# Shaping a minibinder against FrmR

An arginine on a helix of the bacterial transcriptional repressor FrmR is the most distinctive residue of this site: the starting design, a 94-residue minibinder, surrounds it with aromatic rings, leucines and an aspartate. All structures and binding effects described here come from a computer's predictions, and none was measured in a laboratory.

The target sequence: MTNSKYITRLKRSEGQLRGIQKMIDEDRDCADIVTQLTAVKSSVERVIEMIITENLTGCINQPLDDPEAQKERLEKAIRYLIKRK

The starting binder: SDPVLEAIKKFTGPNGKEYTAVVFKVEDGDETFLIISIFNDKGEAVISVLLMPYSDDLDEFINLLVEDLLYAIEKEDMEVNEDDPDAKKAKAVL

Predicted complex (target, then binder):
């Protein structure tokens, strides 16, 4: 897993959350705060998708020698993808 | 401190639509914030965000953050929001 690209995206979200705290302290309109929170939610969901995709790709590219263990590992990785719903 | 115009930049979103980002910098004590307002190709404000940058390399930060915002705007099909005070201030410099 390449840590820097995930950390950089999370750092951008951290900066947005810090700004949202300031907006709340200033009693800004709730619609504006919710809209900015929605943008943060979308960014975090993208990071989740990237992590799940990398995990699944790793399972395929470096399979376990035991076929039953490999099947179970792949099934677990796929369940993470489905649970995102 | 009073917001200072930092940049006006054009971007192309993931679906090919053009946007304009207006960026102000605001100092609040020891902390630096950016206010980024995104306008669609009709000049209508879509979102204004207040955020703390993680580094002094503002050009790189702005570019990456605006790309994140454009993704969110299109994914969430965000409505225009002309009533935001930050958006009104940003529109005045366009």
């Amino acid at each position: 897993m390449t840590n820097s690209k995930y950390i950089t995206r999370l750092k951008r979200s951290e900066g947005q959350l810090r700004g949202i705290q300031k907006m709340i302290d200033e009693d800004r309109d709730c619609a504006d705060i919710v809209t900015q929170l929605t943008a943060v939610k979308s960014s975090v969901e993208r990071v989740i998708e990237m992590i799940i995709t990398e995990n699944l790709t790793g399972c395929i590219n470096q399979p376990l020698d035991d076929p039953e263990a490999q099947k179970e590992r792949l099934e677990k990785a796929i369940r993470y993808l489905i649970k995102r719903k | 401190s009073d917001p200072v115009l930092e940049a006006i930049k054009k971007f192309t979103g993931p679906n090919g639509k053009e946007y304009t980002a207006v960026v102000f910098k605001v100092e609040d004590g020891d902390e630096t914030f950016l206010i980024i307002s995104i306008f669609n190709d009709k000049g209508e404000a879509v979102i204004s965000v207040l955020l703390m940058p993680y580094s002094d390399d503002l050009d790189e930060f702005i570019n990456l953050l605006v790309e994140d915002l454009l993704y969110a705007i299109e994914k969430e099909d965000m409505e225009v929001n002309e009533d935001d005070p930050d958006a009104k201030k940003a529109k005045a410099v366009l």

That arginine is FrmR's R12. The binder's first helix runs past it toward target A39 and R46, while its fourth strand lies along target Q16, G19 and Q36. Each round makes one or more swaps in the working design, the best design so far.

## The first helix and the chain's end

What does L69H do to a binder leucine that only grazes target Q16 and A39?

Computed binding goes down sharply, and the binder can no longer be placed reliably on FrmR. With so little target contact, L69 may matter mainly for the binder's own packing, which a polar ring could disturb.

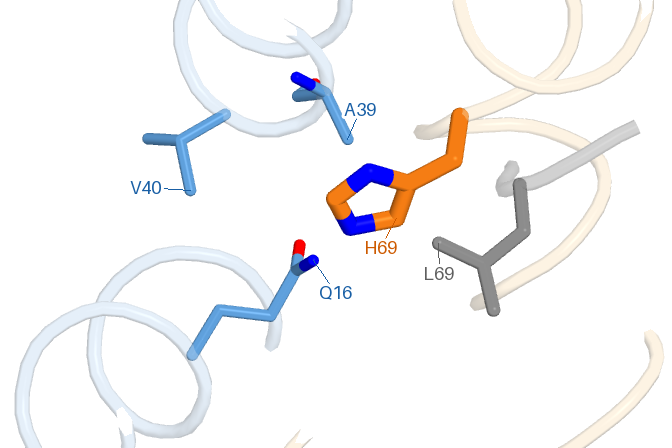
L69H laid onto the earlier design's pose, with the old side chain gray, the new one orange, and target Q16, A39 and V40 blue. Throughout, dashed lines are the polar contacts of just the one model drawn; the text goes by what most predictions agree on, which may be fewer bonds.

How do L64I and E76L fare, given that binder L64 rests against target R12, and E76 touches target T38 near the similarly charged E45?

Predicted affinity is lower, and the binder's position becomes uncertain. Any relief from charge repulsion seems outweighed, though the loss cannot be assigned to either swap.

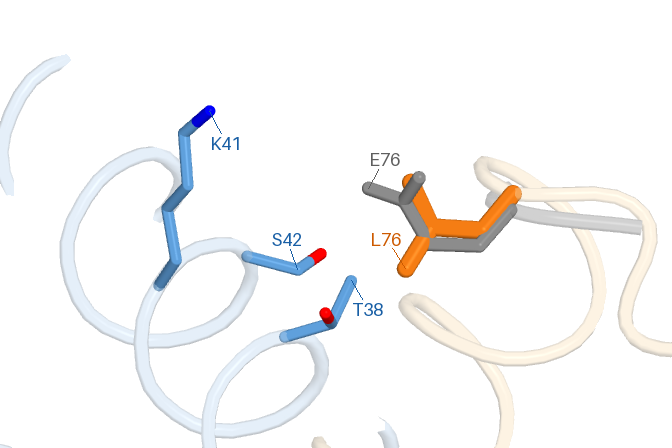
E76L beside target T38, K41 and S42.

What if L69P replaces the leucine brushing target Q16 and A39, while E76D shortens the glutamate against target T38?

The variant comes out far behind in the prediction, with no dependable binding arrangement. Proline lacks the backbone hydrogen that a helix uses for bonding, making it the likelier cause, but E76D may contribute.

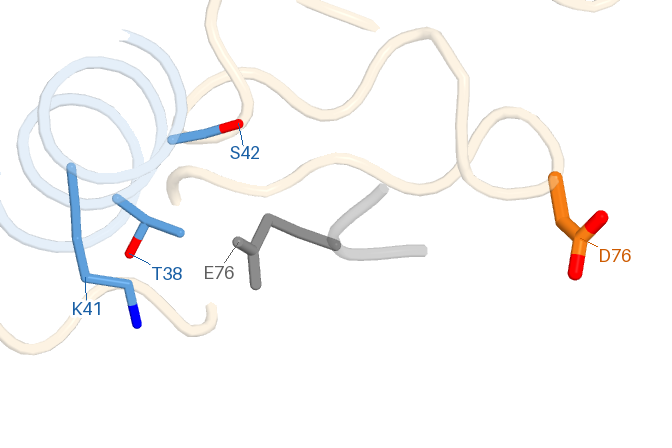
E76D laid onto the earlier design's pose, near target T38, K41 and S42.

What happens when A72K puts a long, charged side chain where a binder alanine meets target A39?

The modelled interface deteriorates badly, leaving no trustworthy placement. Alanine against alanine lets helices approach closely, and lysine probably does not fit.

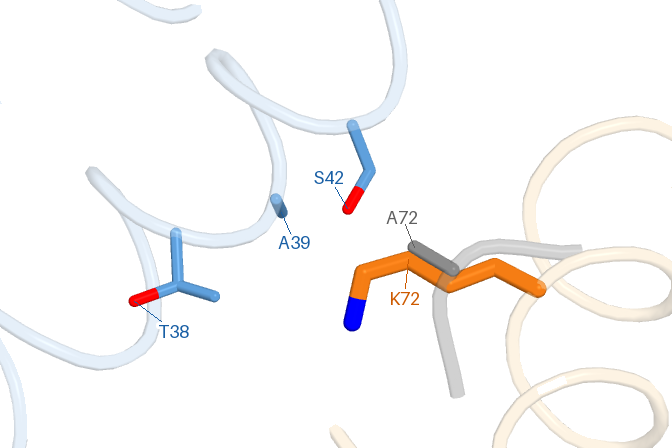
A72K with target T38, A39 and S42.

Does L94Q matter, at a final binder residue that has no lasting contact with FrmR?

The result is a much poorer predicted binder with no settled position. Interface contacts do not explain this, although the leucine might support the binder's fold.

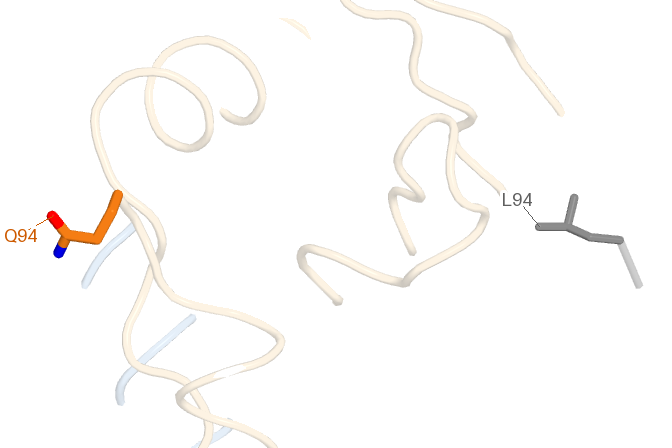
L94Q laid onto the earlier design's pose, with no target residue close enough to draw.

## The fourth strand, its loop and their neighbours

What follows from M52A with Y71D? Binder M52 lies against target R18 and shares a backbone hydrogen bond with target G15, while Y71 leans on target R46.

Predicted affinity is far lower, and the complex is too uncertain to read. Both swaps remove bulk that covered an arginine, so either or both could be responsible.

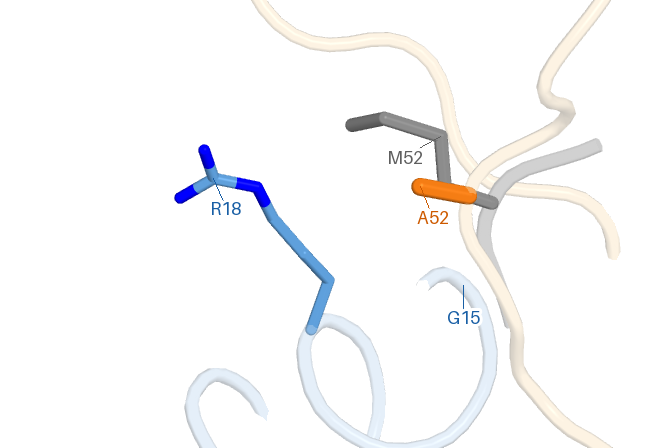
M52A near target G15 and R18.

How about V49T, L64M and A72V, at binder positions touching target Q36, R12 and A39 respectively?

Computed binding falls steeply, and no clear docking emerges. Crowding at position 72 would agree with the lysine result, but the other swaps cannot be ruled out.

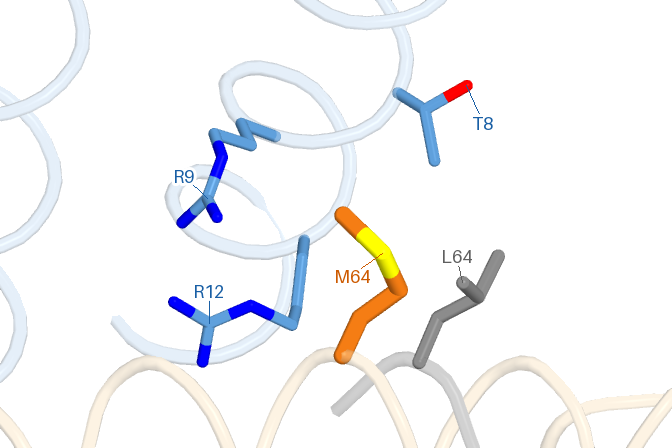
L64M beside target T8, R9 and R12.

Where do L51G and L64E leave the design, when the old leucines contact target Q16 and R12 respectively?

It finishes about level in the prediction, so neither swap is kept. Binder G51 only skims target G15 and Q16, while E64 stays against R12 and adds a salt bridge, a pairing of opposite charges. Binder M52 gains packing against target G15, and L50 loses target M23. Gains and losses may cancel, or both swaps may matter little.

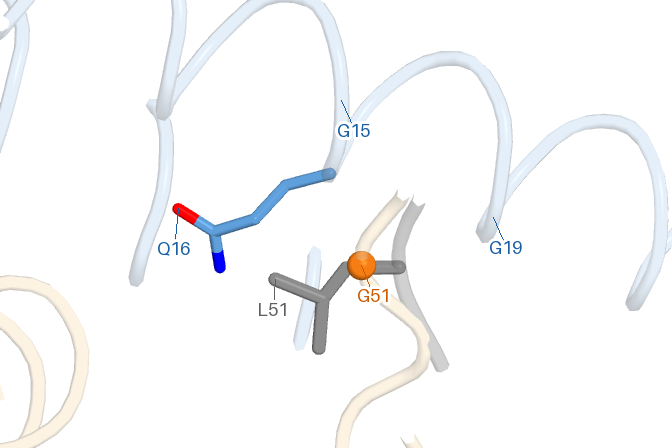
L51G with target G15, Q16 and G19.

What does M52E do alone, at the binder methionine that touches target R18 and bonds to the backbone of G15?

Computed binding goes up greatly, and this becomes the working design. E52 keeps the backbone bond and forms a salt bridge with R18. Binder E76 gains a hydrogen bond to target S42, while F33 loses contact with target R18 and G19, and M78 with target T38. Glutamate offers similar reach to methionine with a charge that complements arginine, which plausibly contributes to the gain.

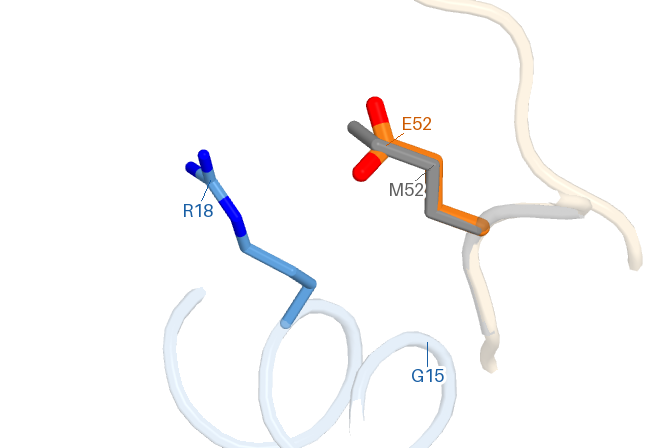
M52E beside target G15 and R18.

What comes of combining D28R, F33V and A72M? Binder D28 forms a salt bridge with target K22, F33 lies against that lysine, and A72 faces target A39.

The modelled interface deteriorates severely, and the binder has no reliable placement. Each swap offers a possible reason: positive charge beside a lysine, a lost aromatic surface, or extra bulk in a tight space.

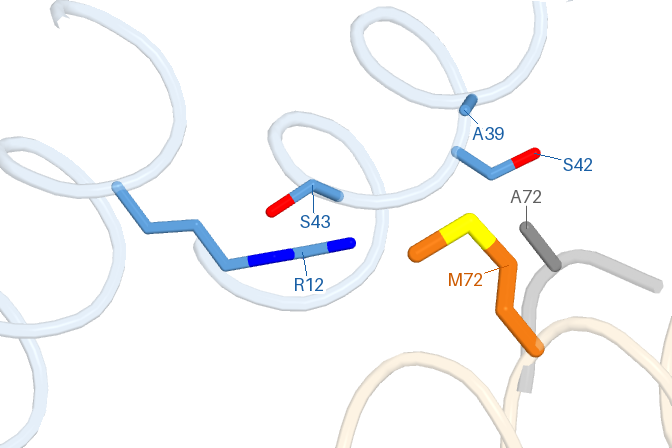
A72M among target R12, A39, S42 and S43.

And L50A with L51W? Binder L50 nestles against target G19, K22 and M23, with its backbone bonded to Q36, while L51 touches target Q16.

This pair lands far behind in the prediction, without a credible complex. Alanine may leave a hollow over G19, and tryptophan may crowd Q16, but the round cannot separate them.

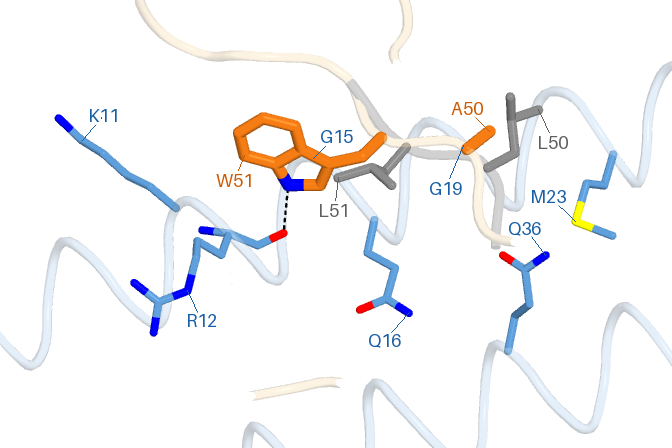
L50A and L51W with target residues including Q16, G19, M23 and Q36.

## Around the target's R12

What is the effect of L65I, which rearranges a binder side chain lying against target R12 and Q16?

Predicted affinity is much lower, although I65 touches both residues. Binder E76 loses its bond to target S42, and K75 approaches the similarly charged target R84. Meanwhile, binder F33 regains target G19 and D68 pairs with target R46. These mixed changes do not clearly explain the drop; isoleucine, which branches next to the backbone, may suit this helix less well.

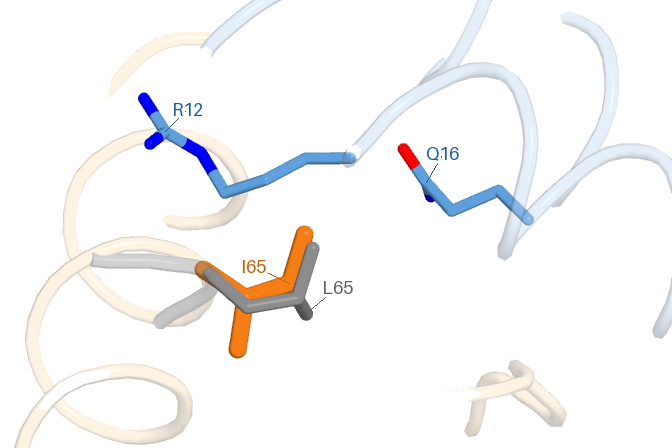
L65I against target R12 and Q16.

How does the design respond when F61M exchanges the binder ring on target R12 for a flexible chain?

Computed binding goes down a long way. M61 makes no lasting target contact, binder L50 loses target M23, and E76 loses target S42. Binder F33 and V49 pick up target G19 and Q16 respectively, while D28 nears the like charge of target E26. The flat ring probably supports R12 in a way methionine cannot.

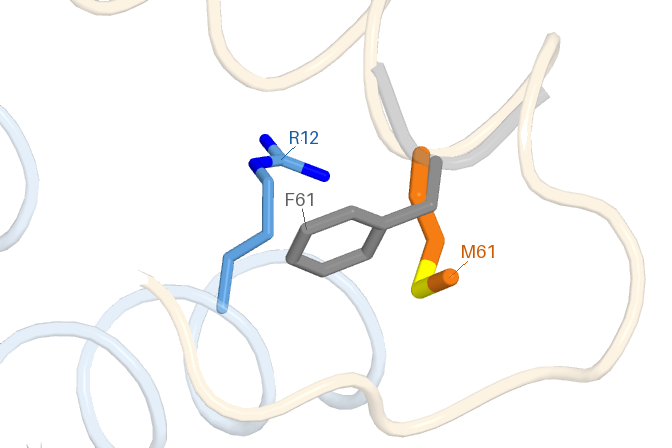
F61M next to target R12.

What about Y54Q and L64G, where the binder tyrosine touches target K11 and R12, and the leucine also meets R12?

The variant is a better predicted binder, and both swaps join E52 in the working design. Q54 lies against target K11, E14 and G15, the backbone of G64 hydrogen-bonds to R12, and E52 adds packing against target R18. Less bulk may let R12 reach the binder's backbone, though neither swap can be credited alone.

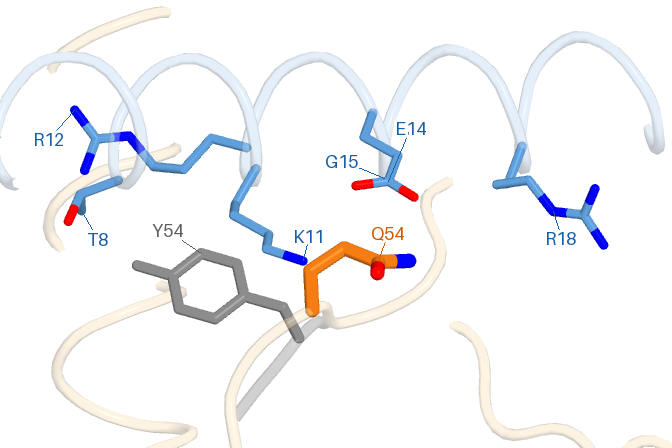
Y54Q with target residues including K11, R12, E14 and G15.

## The strand and the rim of the site

How do E44Q, L51V and D84N play out? Binder E44 has no steady partner on FrmR, L51 touches target Q16, and D84 pairs with target R28 while sitting near the negative D32.

The modelled interface improves, and all three swaps are carried forward. Q44 still lacks a steady target contact, V51 fits against target G15 and Q16, and N84 trades the salt bridge for packing and a hydrogen bond with D32. Relief of repulsion and a snugger strand are both plausible, but their shares are unknown.

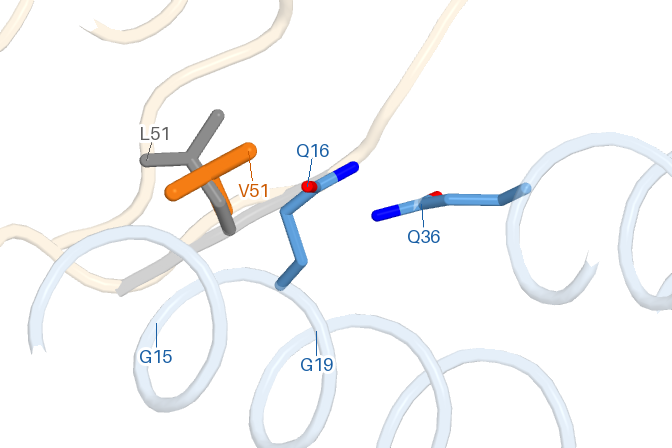
L51V near target G15, Q16, G19 and Q36.

What changes with E52I and Y71W, when binder E52 pairs with target R18 and bonds to G15, and Y71 rests on target R46?

Predicted affinity is essentially unchanged, so the working design stays. I52 keeps the backbone bond and the packing against R18, and W71 covers R46. The salt bridge therefore seems replaceable, either because isoleucine serves similarly or because tryptophan offsets a loss.

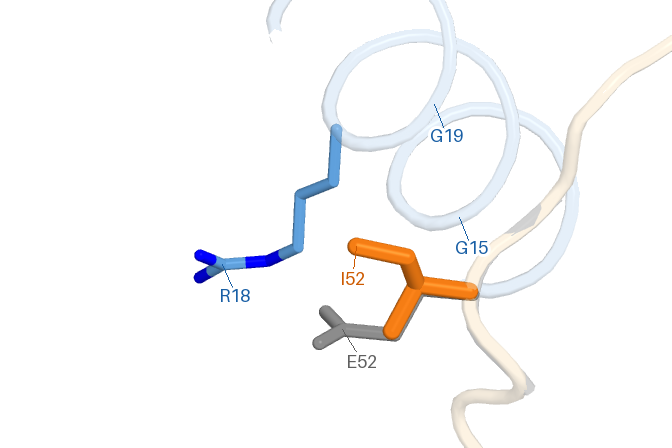
E52I beside target G15, R18 and G19.

## The whole interface

The best design overall carries E44Q, L51V, M52E, Y54Q, L64G and D84N. It comes out far ahead of the start in the prediction, with a confidently modelled interface.

Its sequence: SDPVLEAIKKFTGPNGKEYTAVVFKVEDGDETFLIISIFNDKGQAVISVLVEPQSDDLDEFINGLVEDLLYAIEKEDMEVNEDNPDAKKAKAVL

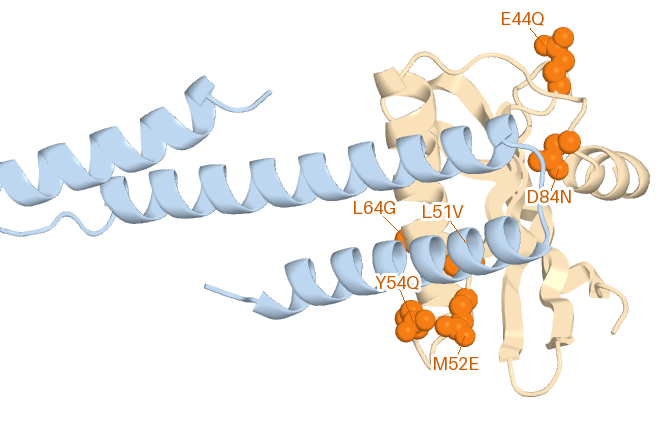
The final complex, with FrmR pale blue, the binder pale orange, and side chains that differ from the start as orange spheres.

What, then, does FrmR want from a binder?

Around target R12, the predictions favor an aromatic ring at binder position 61 and leucine at 65, where even conservative swaps are costly. Binder D68, never varied, pairs with target R9 and R12. Position 64 needs no large side chain, at least alongside Q54.

Along the strand, they favor keeping L50 over target G19, K22 and M23, with a modest side chain such as valine at 51. Position 52 bonds through its backbone to target G15 and reaches R18. Glutamate there gives the clearest single predicted gain, though isoleucine matches it when accompanied by W71.

Farther out, the favored design has a small alanine at 72 against target A39, an aromatic residue at 71 on R46, glutamate at 76 by S42, and neutral asparagine at 84 beside D32. Binder D28 and F33 hold target K22, and D86 pairs with target R28. The predictions argue against bulk at binder position 72 and against polar replacements for L69 and L94, which appear to matter despite little or no contact with FrmR.